The binder covers a surface where the target's helices meet a cysteine-containing loop, a patch of nonpolar side chains mixed with polar and acidic ones. The target is a NIF system FeS cluster assembly NifU C-terminal domain-containing protein from Actinomycetes, possibly just one domain of it, and the binder is a helical minibinder of 69 residues.

Target sequence: MSSIREDVENALDGLRQGFQADGADLTVEEATESQVTLRLVGSDETCWECIVAPAQLRDVVGSVLHDSIGSQPSVEVIDPRSDQ

Starting binder: SEEEKIVEEIAETLKLGLQHKLLVRAFVKKNGVEKARKFFEKAKAKLKETGGNKPEFLKSVKEILAELQ

Computed backbone of the complex, before any changes:
């Protein structure tokens, strides 16, 4: 049986591949049945304009998790762009 | 369903990758098909205006979705 964290990581694999193609990555900070916290990481080579805004990313992740594991936990994204 | 059909049409027409297709799907579920059509028309105009510049177009997609929320 896989853990909740493994289930979340597997469900997000396709999104991570897309972020990696844009020079970024999306890592799992926390994953429980009620809370998923992700971290968007990147560099000055990242295509930040190609990446959805934090609130929009929250919606995307929620949809993926619902489709894959049937839950809709609270989703938070730690986004370096929020300091702008 | 009508929502699924419009999401697929939007993604195909605008050549959206998975991240943005799923963003549109979430938008349609929350806001309905009529707002999705408004988004679609605005996004098609932006695709033409940006001349295929992917970062500029995707910035516009994000802005239009935020505007119509």
């Amino acid at each position: 049986m896989s853990s909740i964290r493994e289930d979340v990581e597997n469900a997000l694999d396709g999104l991570r591949q897309g972020f990696q193609a844009d020079g970024a990555d999306l890592t799992v900070e926390e994953a429980t049945e009620s809370q998923v916290t992700l971290r968007l990481v990147g560099s000055d080579e990242t295509c930040w304009e190609c990446i959805v805004a934090p609130a929009q990313l929250r919606d995307v992740v929620g949809s993926v998790l619902h489709d894959s594991i049937g839950s809709q936990p609270s989703v938070e994204v730690i986004d370096p762009r929020s300091d702008q | 369903s009508e929502e699924e059909k419009i999401v697929e049409e939007i993604a195909e027409t605008l050549k959206l990758g998975l991240q943005h297709k799923l963003l549109v799907r979430a938008f349609v579920k929350k806001n309905g098909v009529e707002k999705a059509r408004k988004f679609f028309e605005k996004a098609k105009a932006k695709l033409k205006e940006t001349g295929g510049n992917k970062p500029e177009f995707l910035k516009s997609v994000k802005e239009i979705l935020a505007e119509l929320q």

Nothing here is measured in a laboratory: every structure and every effect is a computational prediction. Each round mutates the best design so far, called the template, and is judged against it.

## Round 1: L23W and P55F

Problem: What happens when the binder takes two aromatic rings, L23W in helix 2 and P55F in helix 4?

Solution: The predicted effect is negative. In the template, L23 rests against the target's V52, Q56 and V60, and P55 meets the target's C47. The variant cannot be placed reliably on the target. The rings may be too bulky, but neither can be blamed individually.

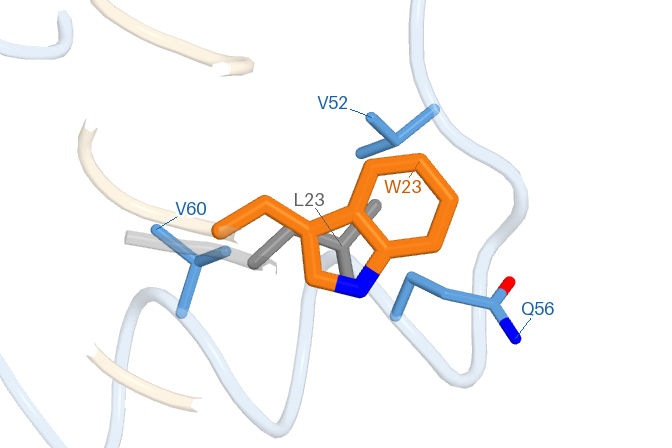
L23W is shown with the old side chain in gray, the new one in orange, and target residues V52, Q56 and V60 in blue. These views use one predicted model apiece and draw its polar contacts as dashes; the description keeps to bonds found in a majority of the models.

## Round 2: L18F and Q19E

Problem: In helix 2, L18F enlarges a nonpolar side chain and Q19E turns an amide into an acid. How does the binder fare?

Solution: The pair is predicted to be deleterious. Binder L18 normally lies against the target's G14 and L15, while Q19 contacts the target's F19 and V52 and hydrogen-bonds to the V52 backbone. The new contacts are uncertain. Partly burying a charge could be costly, though the larger ring may also matter.

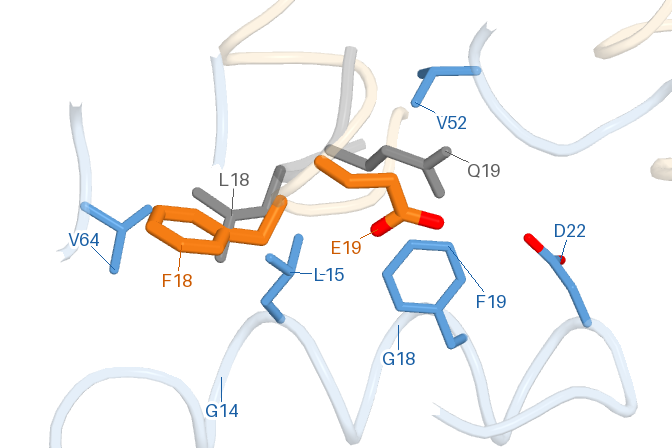
Q19E and L18F appear with target residues including G14, L15, F19 and V52.

## Round 3: K59N and A66Y

Problem: Helix 4 loses a charge through K59N and gains a ring through A66Y. Which way does the prediction move?

Solution: It hardly moves, so the template stays. Binder K59 only grazes the target's E49, and A66 has no consistent partner, so there may be little to lose. The variant's own placement is too uncertain to interpret.

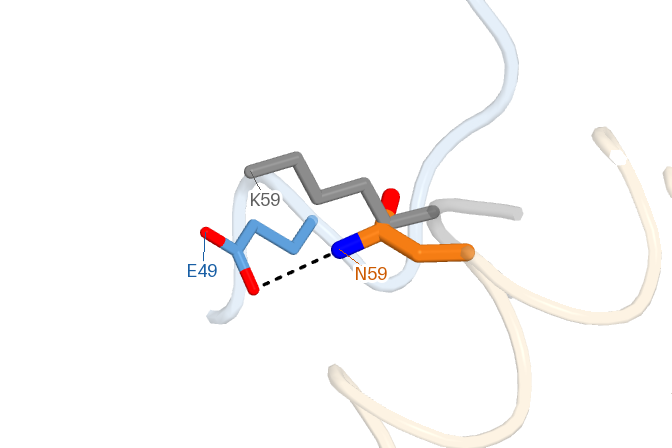
K59N is drawn beside the target's E49.

## Round 4: Q19A and L58I

Problem: What follows from shortening a helix 2 side chain with Q19A and moving a branch point in helix 4 with L58I?

Solution: Together they have a negative predicted effect. Alanine cannot make the side-chain hydrogen bond that Q19 offers the target's V52, and isoleucine may fit the target's C50 differently from L58. Both are inferences, since no dependable model of this complex emerges.

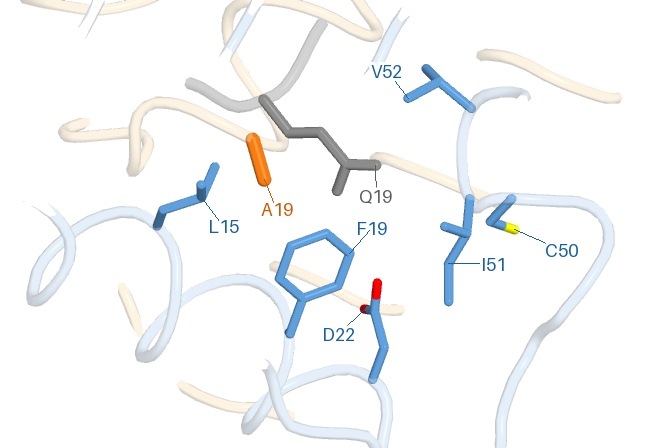
Q19A is shown among target residues including L15, F19, I51 and V52.

## Round 5: A26H and L65Q

Problem: A26H in helix 2 and L65Q in helix 4 both add polarity. What is their effect?

Solution: They are predicted to be neutral and are not kept. Neither original residue engages the target consistently. The new H26 just brushes the target's D59, and Q65 the target's Q56, apparently too lightly to matter.

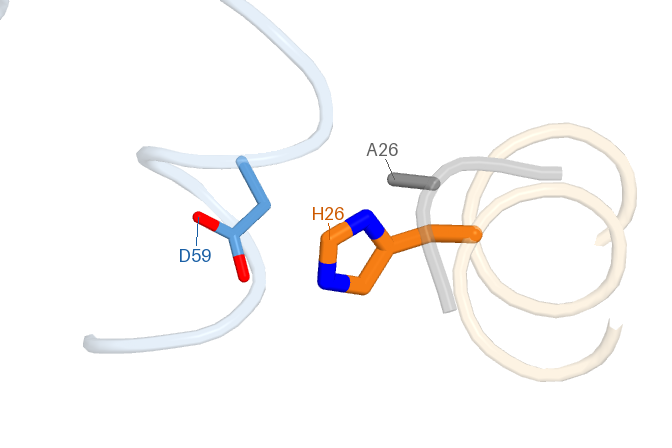
A26H appears next to the target's D59.

## Round 6: L18E

Problem: How does the binder respond when L18E replaces a helix 2 leucine with an acid?

Solution: The predicted effect is neutral, and the template is unchanged. Where L18 meets the target's G14 and L15, E18 keeps only L15. Glutamate's short hydrocarbon stretch may stand in for part of the leucine while its charge stays in water.

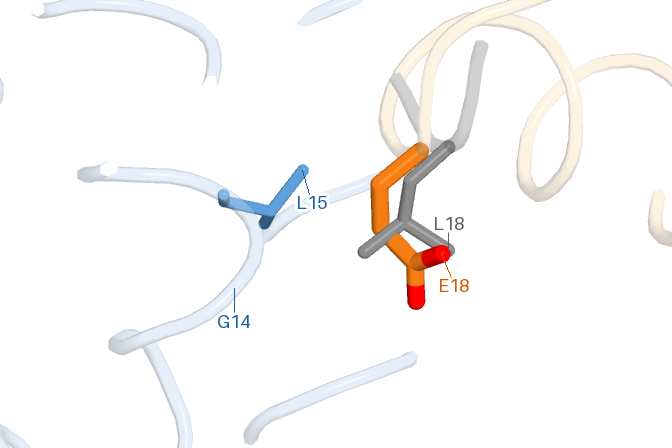
L18E is drawn with target residues G14 and L15.

## Round 7: Q19N and K62E

Problem: Q19N shortens an amide side chain in helix 2, and K62E reverses a charge in helix 4. What results?

Solution: This combination is predicted to be deleterious. In the template, both residues hydrogen-bond to the backbone of the target's loop, Q19 at V52 and K62 at E49 and I51. The variant has no trustworthy placement. Asparagine may fall short, and glutamate cannot donate hydrogen bonds as lysine does, so either could be responsible.

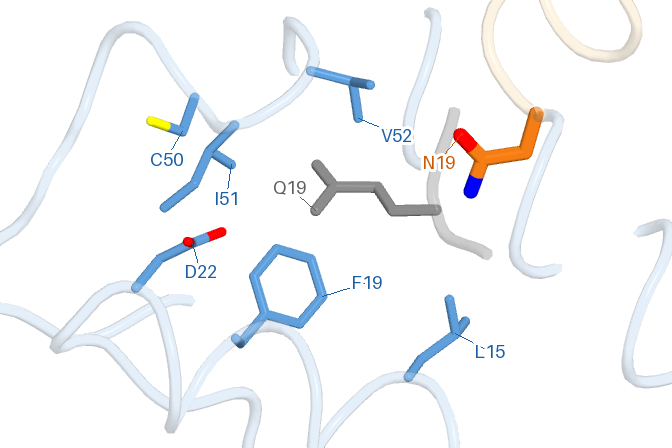
Q19N, laid onto the earlier design's pose, is shown with target residues including F19, I51 and V52.

## Round 8: L22R

Problem: What does the long, positively charged side chain of L22R do in helix 2?

Solution: It is predicted to be neutral, so leucine stays. Binder R22 preserves the contact with the target's V60, reaches V64 and forms a salt bridge with D67. Meanwhile, binder R25 loses its own bridge to that aspartate, suggesting that one arginine simply takes over from another.

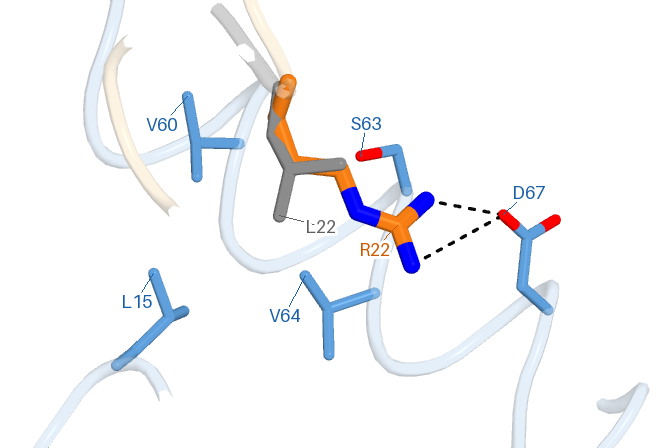
L22R appears with target residues including V60, V64 and D67.

## Round 9: Q19W

Problem: Q19W exchanges the helix 2 glutamine for the largest aromatic side chain. How does it compare?

Solution: The predicted effect is negative. Q19 fits against the target's F19 and V52 and bonds to the loop backbone, whereas the tryptophan variant finds no well-defined position. This single mutation implicates position 19 directly, and suggests that a rigid double ring cannot substitute for a slender amide.

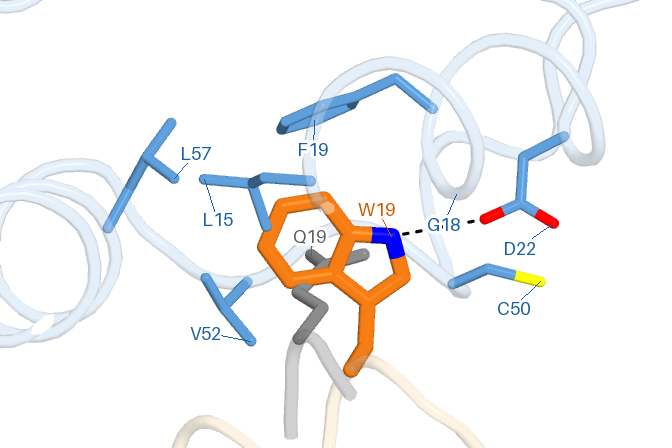
Q19W is drawn among target residues including L15, F19, D22 and V52.

## Round 10: K62Y

Problem: What changes when K62Y puts tyrosine in place of a helix 4 lysine?

Solution: The mutation is predicted to be neutral and is left behind. Y62 retains the hydrogen bond to the target's I51 backbone and the contact with V52, gives up the bond to E49 and adds contact with A53. Elsewhere, binder P55 reaches the target's E49, while binder H20 loses touch with V52. Gains and losses plausibly cancel.

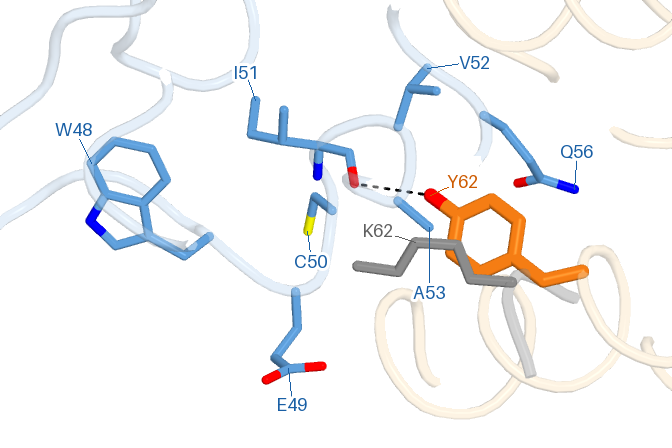
K62Y is shown with target residues including E49, I51, V52 and A53.

## Round 11: A26V

Problem: A26V adds two methyl groups to a helix 2 side chain. What difference does that make?

Solution: The predicted effect is strongly positive, and this variant becomes the template. Alanine has no lasting contact here, but valine sits against the target's D59. A compact, branched group may fill a gap at the interface, although that modest contact does not fully explain so large a gain.

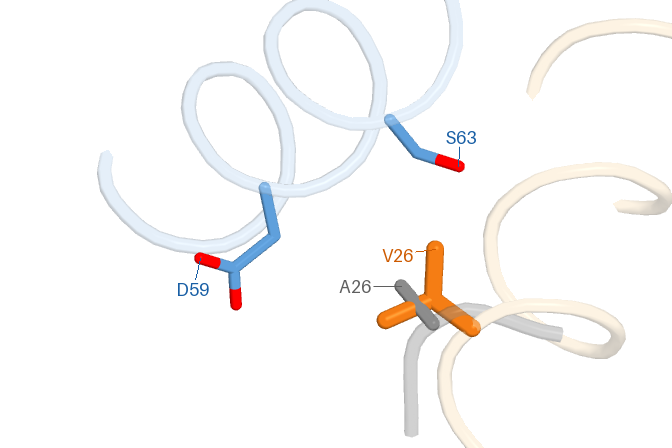
A26V appears with target residues D59 and S63.

## Round 12: Q19M and V26K

Problem: In helix 2, Q19M removes an amide and V26K introduces a charge. How does the pair perform?

Solution: It is predicted to be strongly deleterious. Template Q19 touches the target's F19, I51 and V52, and V26 meets the target's D59, but the variant's contacts cannot be assigned. Methionine lacks the amide that bonds to the V52 backbone, and lysine may fit less snugly than valine despite the nearby acid. Their contributions cannot be separated.

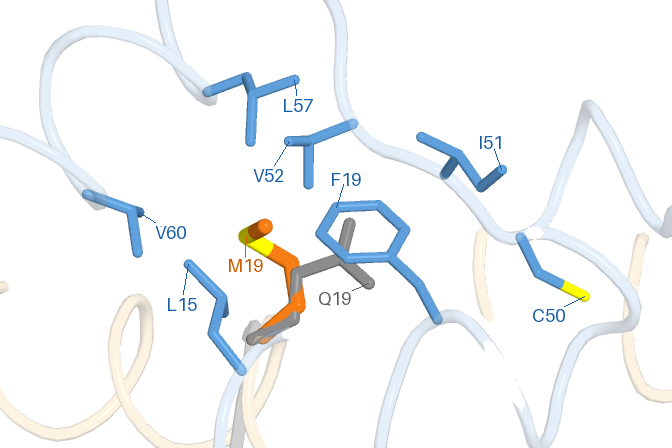
Q19M is drawn with target residues including F19, I51 and V52.

## Round 13: K5E and H20F

Problem: What comes of reversing a helix 1 charge with K5E while changing a helix 2 ring with H20F?

Solution: The pair is predicted to be beneficial, and both mutations join the template. Binder F20 trades histidine's hydrogen bond to the target's C50 backbone for nonpolar contact with C50, and still touches V52. Binder Q19, K59 and K62 gain contacts with the target's L15, E49 and I51, respectively. Position 5 has no regular partner before or after, making H20F the likelier cause, though it is not tested alone.

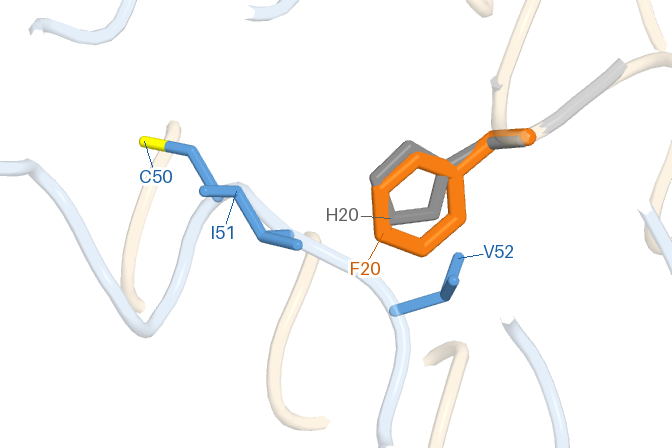
H20F is shown with target residues C50, I51 and V52.

## Round 14: F20M and L23I

Problem: F20M and L23I reshape two helix 2 side chains while keeping them nonpolar. What is the outcome?

Solution: A large negative effect is predicted. In the template, F20 and L23 share the target's V52, with F20 also covering C50 and L23 reaching Q56 and V60. The variant cannot be positioned with any certainty. Shape seems to matter beyond hydrophobicity at one or both sites.

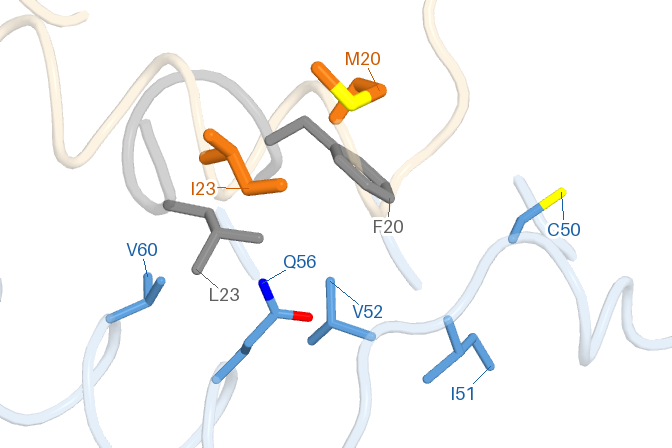
L23I and F20M appear with target residues C50, I51, V52, Q56 and V60.

## Round 15: L18K and K59R

Problem: L18K adds a positive charge to helix 2, and K59R swaps basic residues in helix 4. Where does that leave the design?

Solution: The mutations are predicted to be strongly deleterious. K18 keeps the target's G14 but loses L15, while R59 touches the target's E49 as lysine does. Binder Q19 no longer nestles against the target's I51 and V52, and binder L22 parts from L15, although binder K62 gains a salt bridge with E49. These losses cast suspicion on L18K without isolating it.

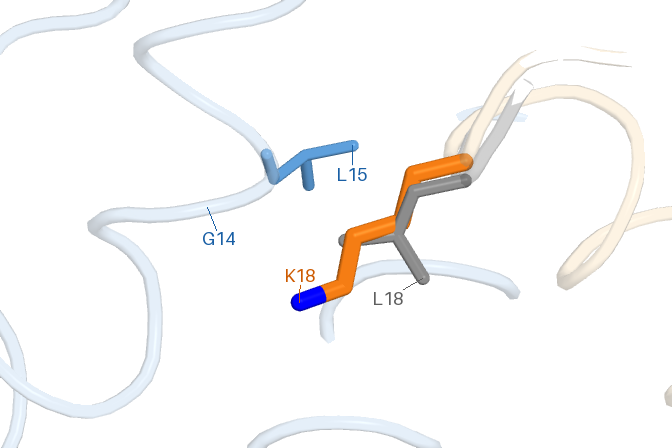
L18K is drawn beside target residues G14 and L15.

## Round 16: K42L and I64L

Problem: What do two new leucines, K42L in helix 3 and I64L in helix 4, do to the binder?

Solution: Their predicted effect is positive, and both are carried forward. Neither position holds a contact with the target before or after, and binder K62 even loses one with the target's Q56. The contacts do not explain this result. Leucine favors helices, so an effect on the binder's own fold is one possibility.

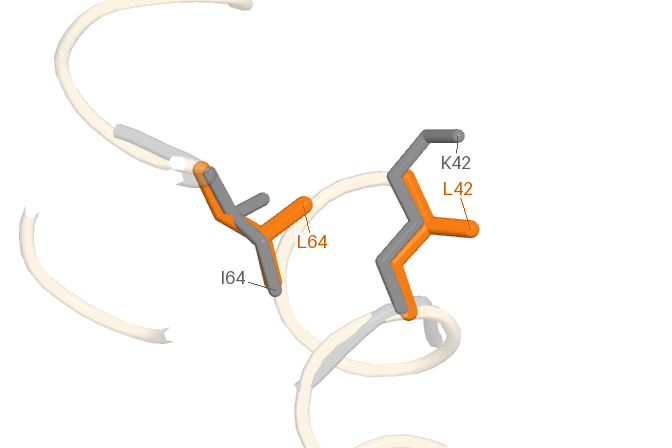
K42L and I64L are shown with no target residue close enough to draw.

## Round 17: L18K and F20Y

Problem: How does helix 2 take L18K together with F20Y, which adds a hydroxyl to the ring?

Solution: The predicted effect is strongly negative. Y20 preserves contact with the target's C50 and V52 and hydrogen-bonds to the C50 backbone, and binder V26 reaches the target's V60. However, K18 again loses the target's L15, and binder Q19 and K62 both lose close contact with I51. The resemblance to round 15 points toward L18K, but does not clear tyrosine.

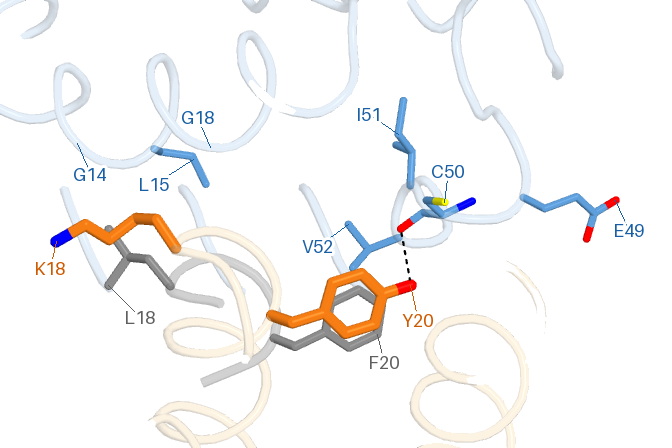
F20Y and L18K appear with target residues including G14, L15, C50 and V52.

## Round 18: F20V and V26N

Problem: In helix 2, F20V shrinks one side chain and V26N makes another polar. What do they do together?

Solution: They are predicted to be strongly deleterious, and the template stands. The modelled complex is too uncertain to give new contacts. Valine may be too short to cover the target's C50 and V52 as F20 does, and asparagine may not reproduce the fit of V26 against the target's D59.

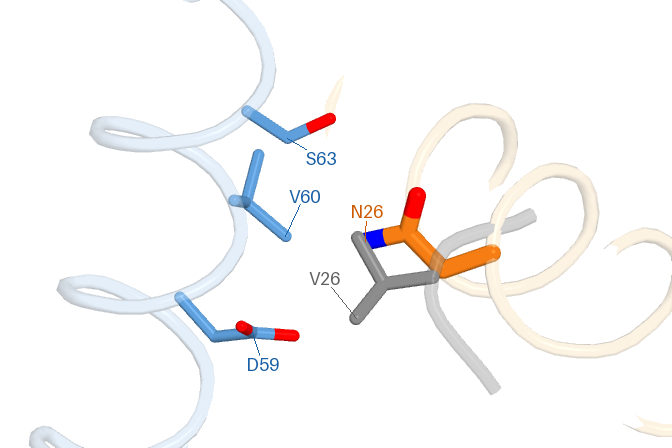
V26N is drawn with target residues D59, V60 and S63.

## What the predictions favor

The best design is the template from round 16, carrying K5E, H20F, A26V, K42L and I64L. It is predicted to be far better than the start, and its interface is modelled with confidence.

Final binder: SEEEEIVEEIAETLKLGLQFKLLVRVFVKKNGVEKARKFFELAKAKLKETGGNKPEFLKSVKELLAELQ

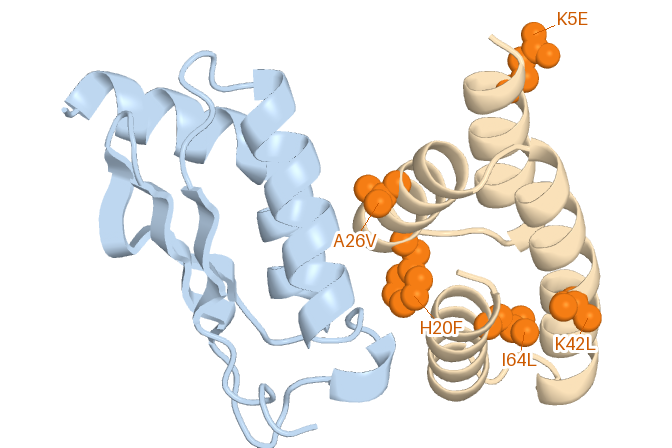
The final complex shows the target in pale blue, the binder in pale orange, and the side chains that differ from the start as orange spheres.

Helix 2 carries most of the interface. The predictions favor glutamine at binder position 19, lying against the target's L15, F19, I51 and V52 while bonding to the V52 backbone. Around it they favor nonpolar side chains: leucine at 18 by the target's G14 and L15, phenylalanine at 20 over C50 and V52, and leucine at 23 against V52, Q56 and V60. Valine at 26 gives the clearest single gain, beside the target's D59, which also forms a salt bridge with binder K30.

Helix 4 holds the target's loop, with binder P55 and L58 at the cysteines and binder K62 bonding to the backbone. There is some latitude, since tyrosine at 62, arginine at 22 and glutamate at 18 are each predicted to be neutral.

The predictions argue against replacing binder Q19, as every variant that does so fares worse. With less certainty, because these mutations come in pairs, they also disfavor lysine at 18, valine or methionine at 20, tryptophan or isoleucine at 23, lysine or asparagine at 26, and glutamate at 62. Overall, they favor a binder that hydrogen-bonds to the target's loop backbone and surrounds those bonds with closely fitting nonpolar side chains.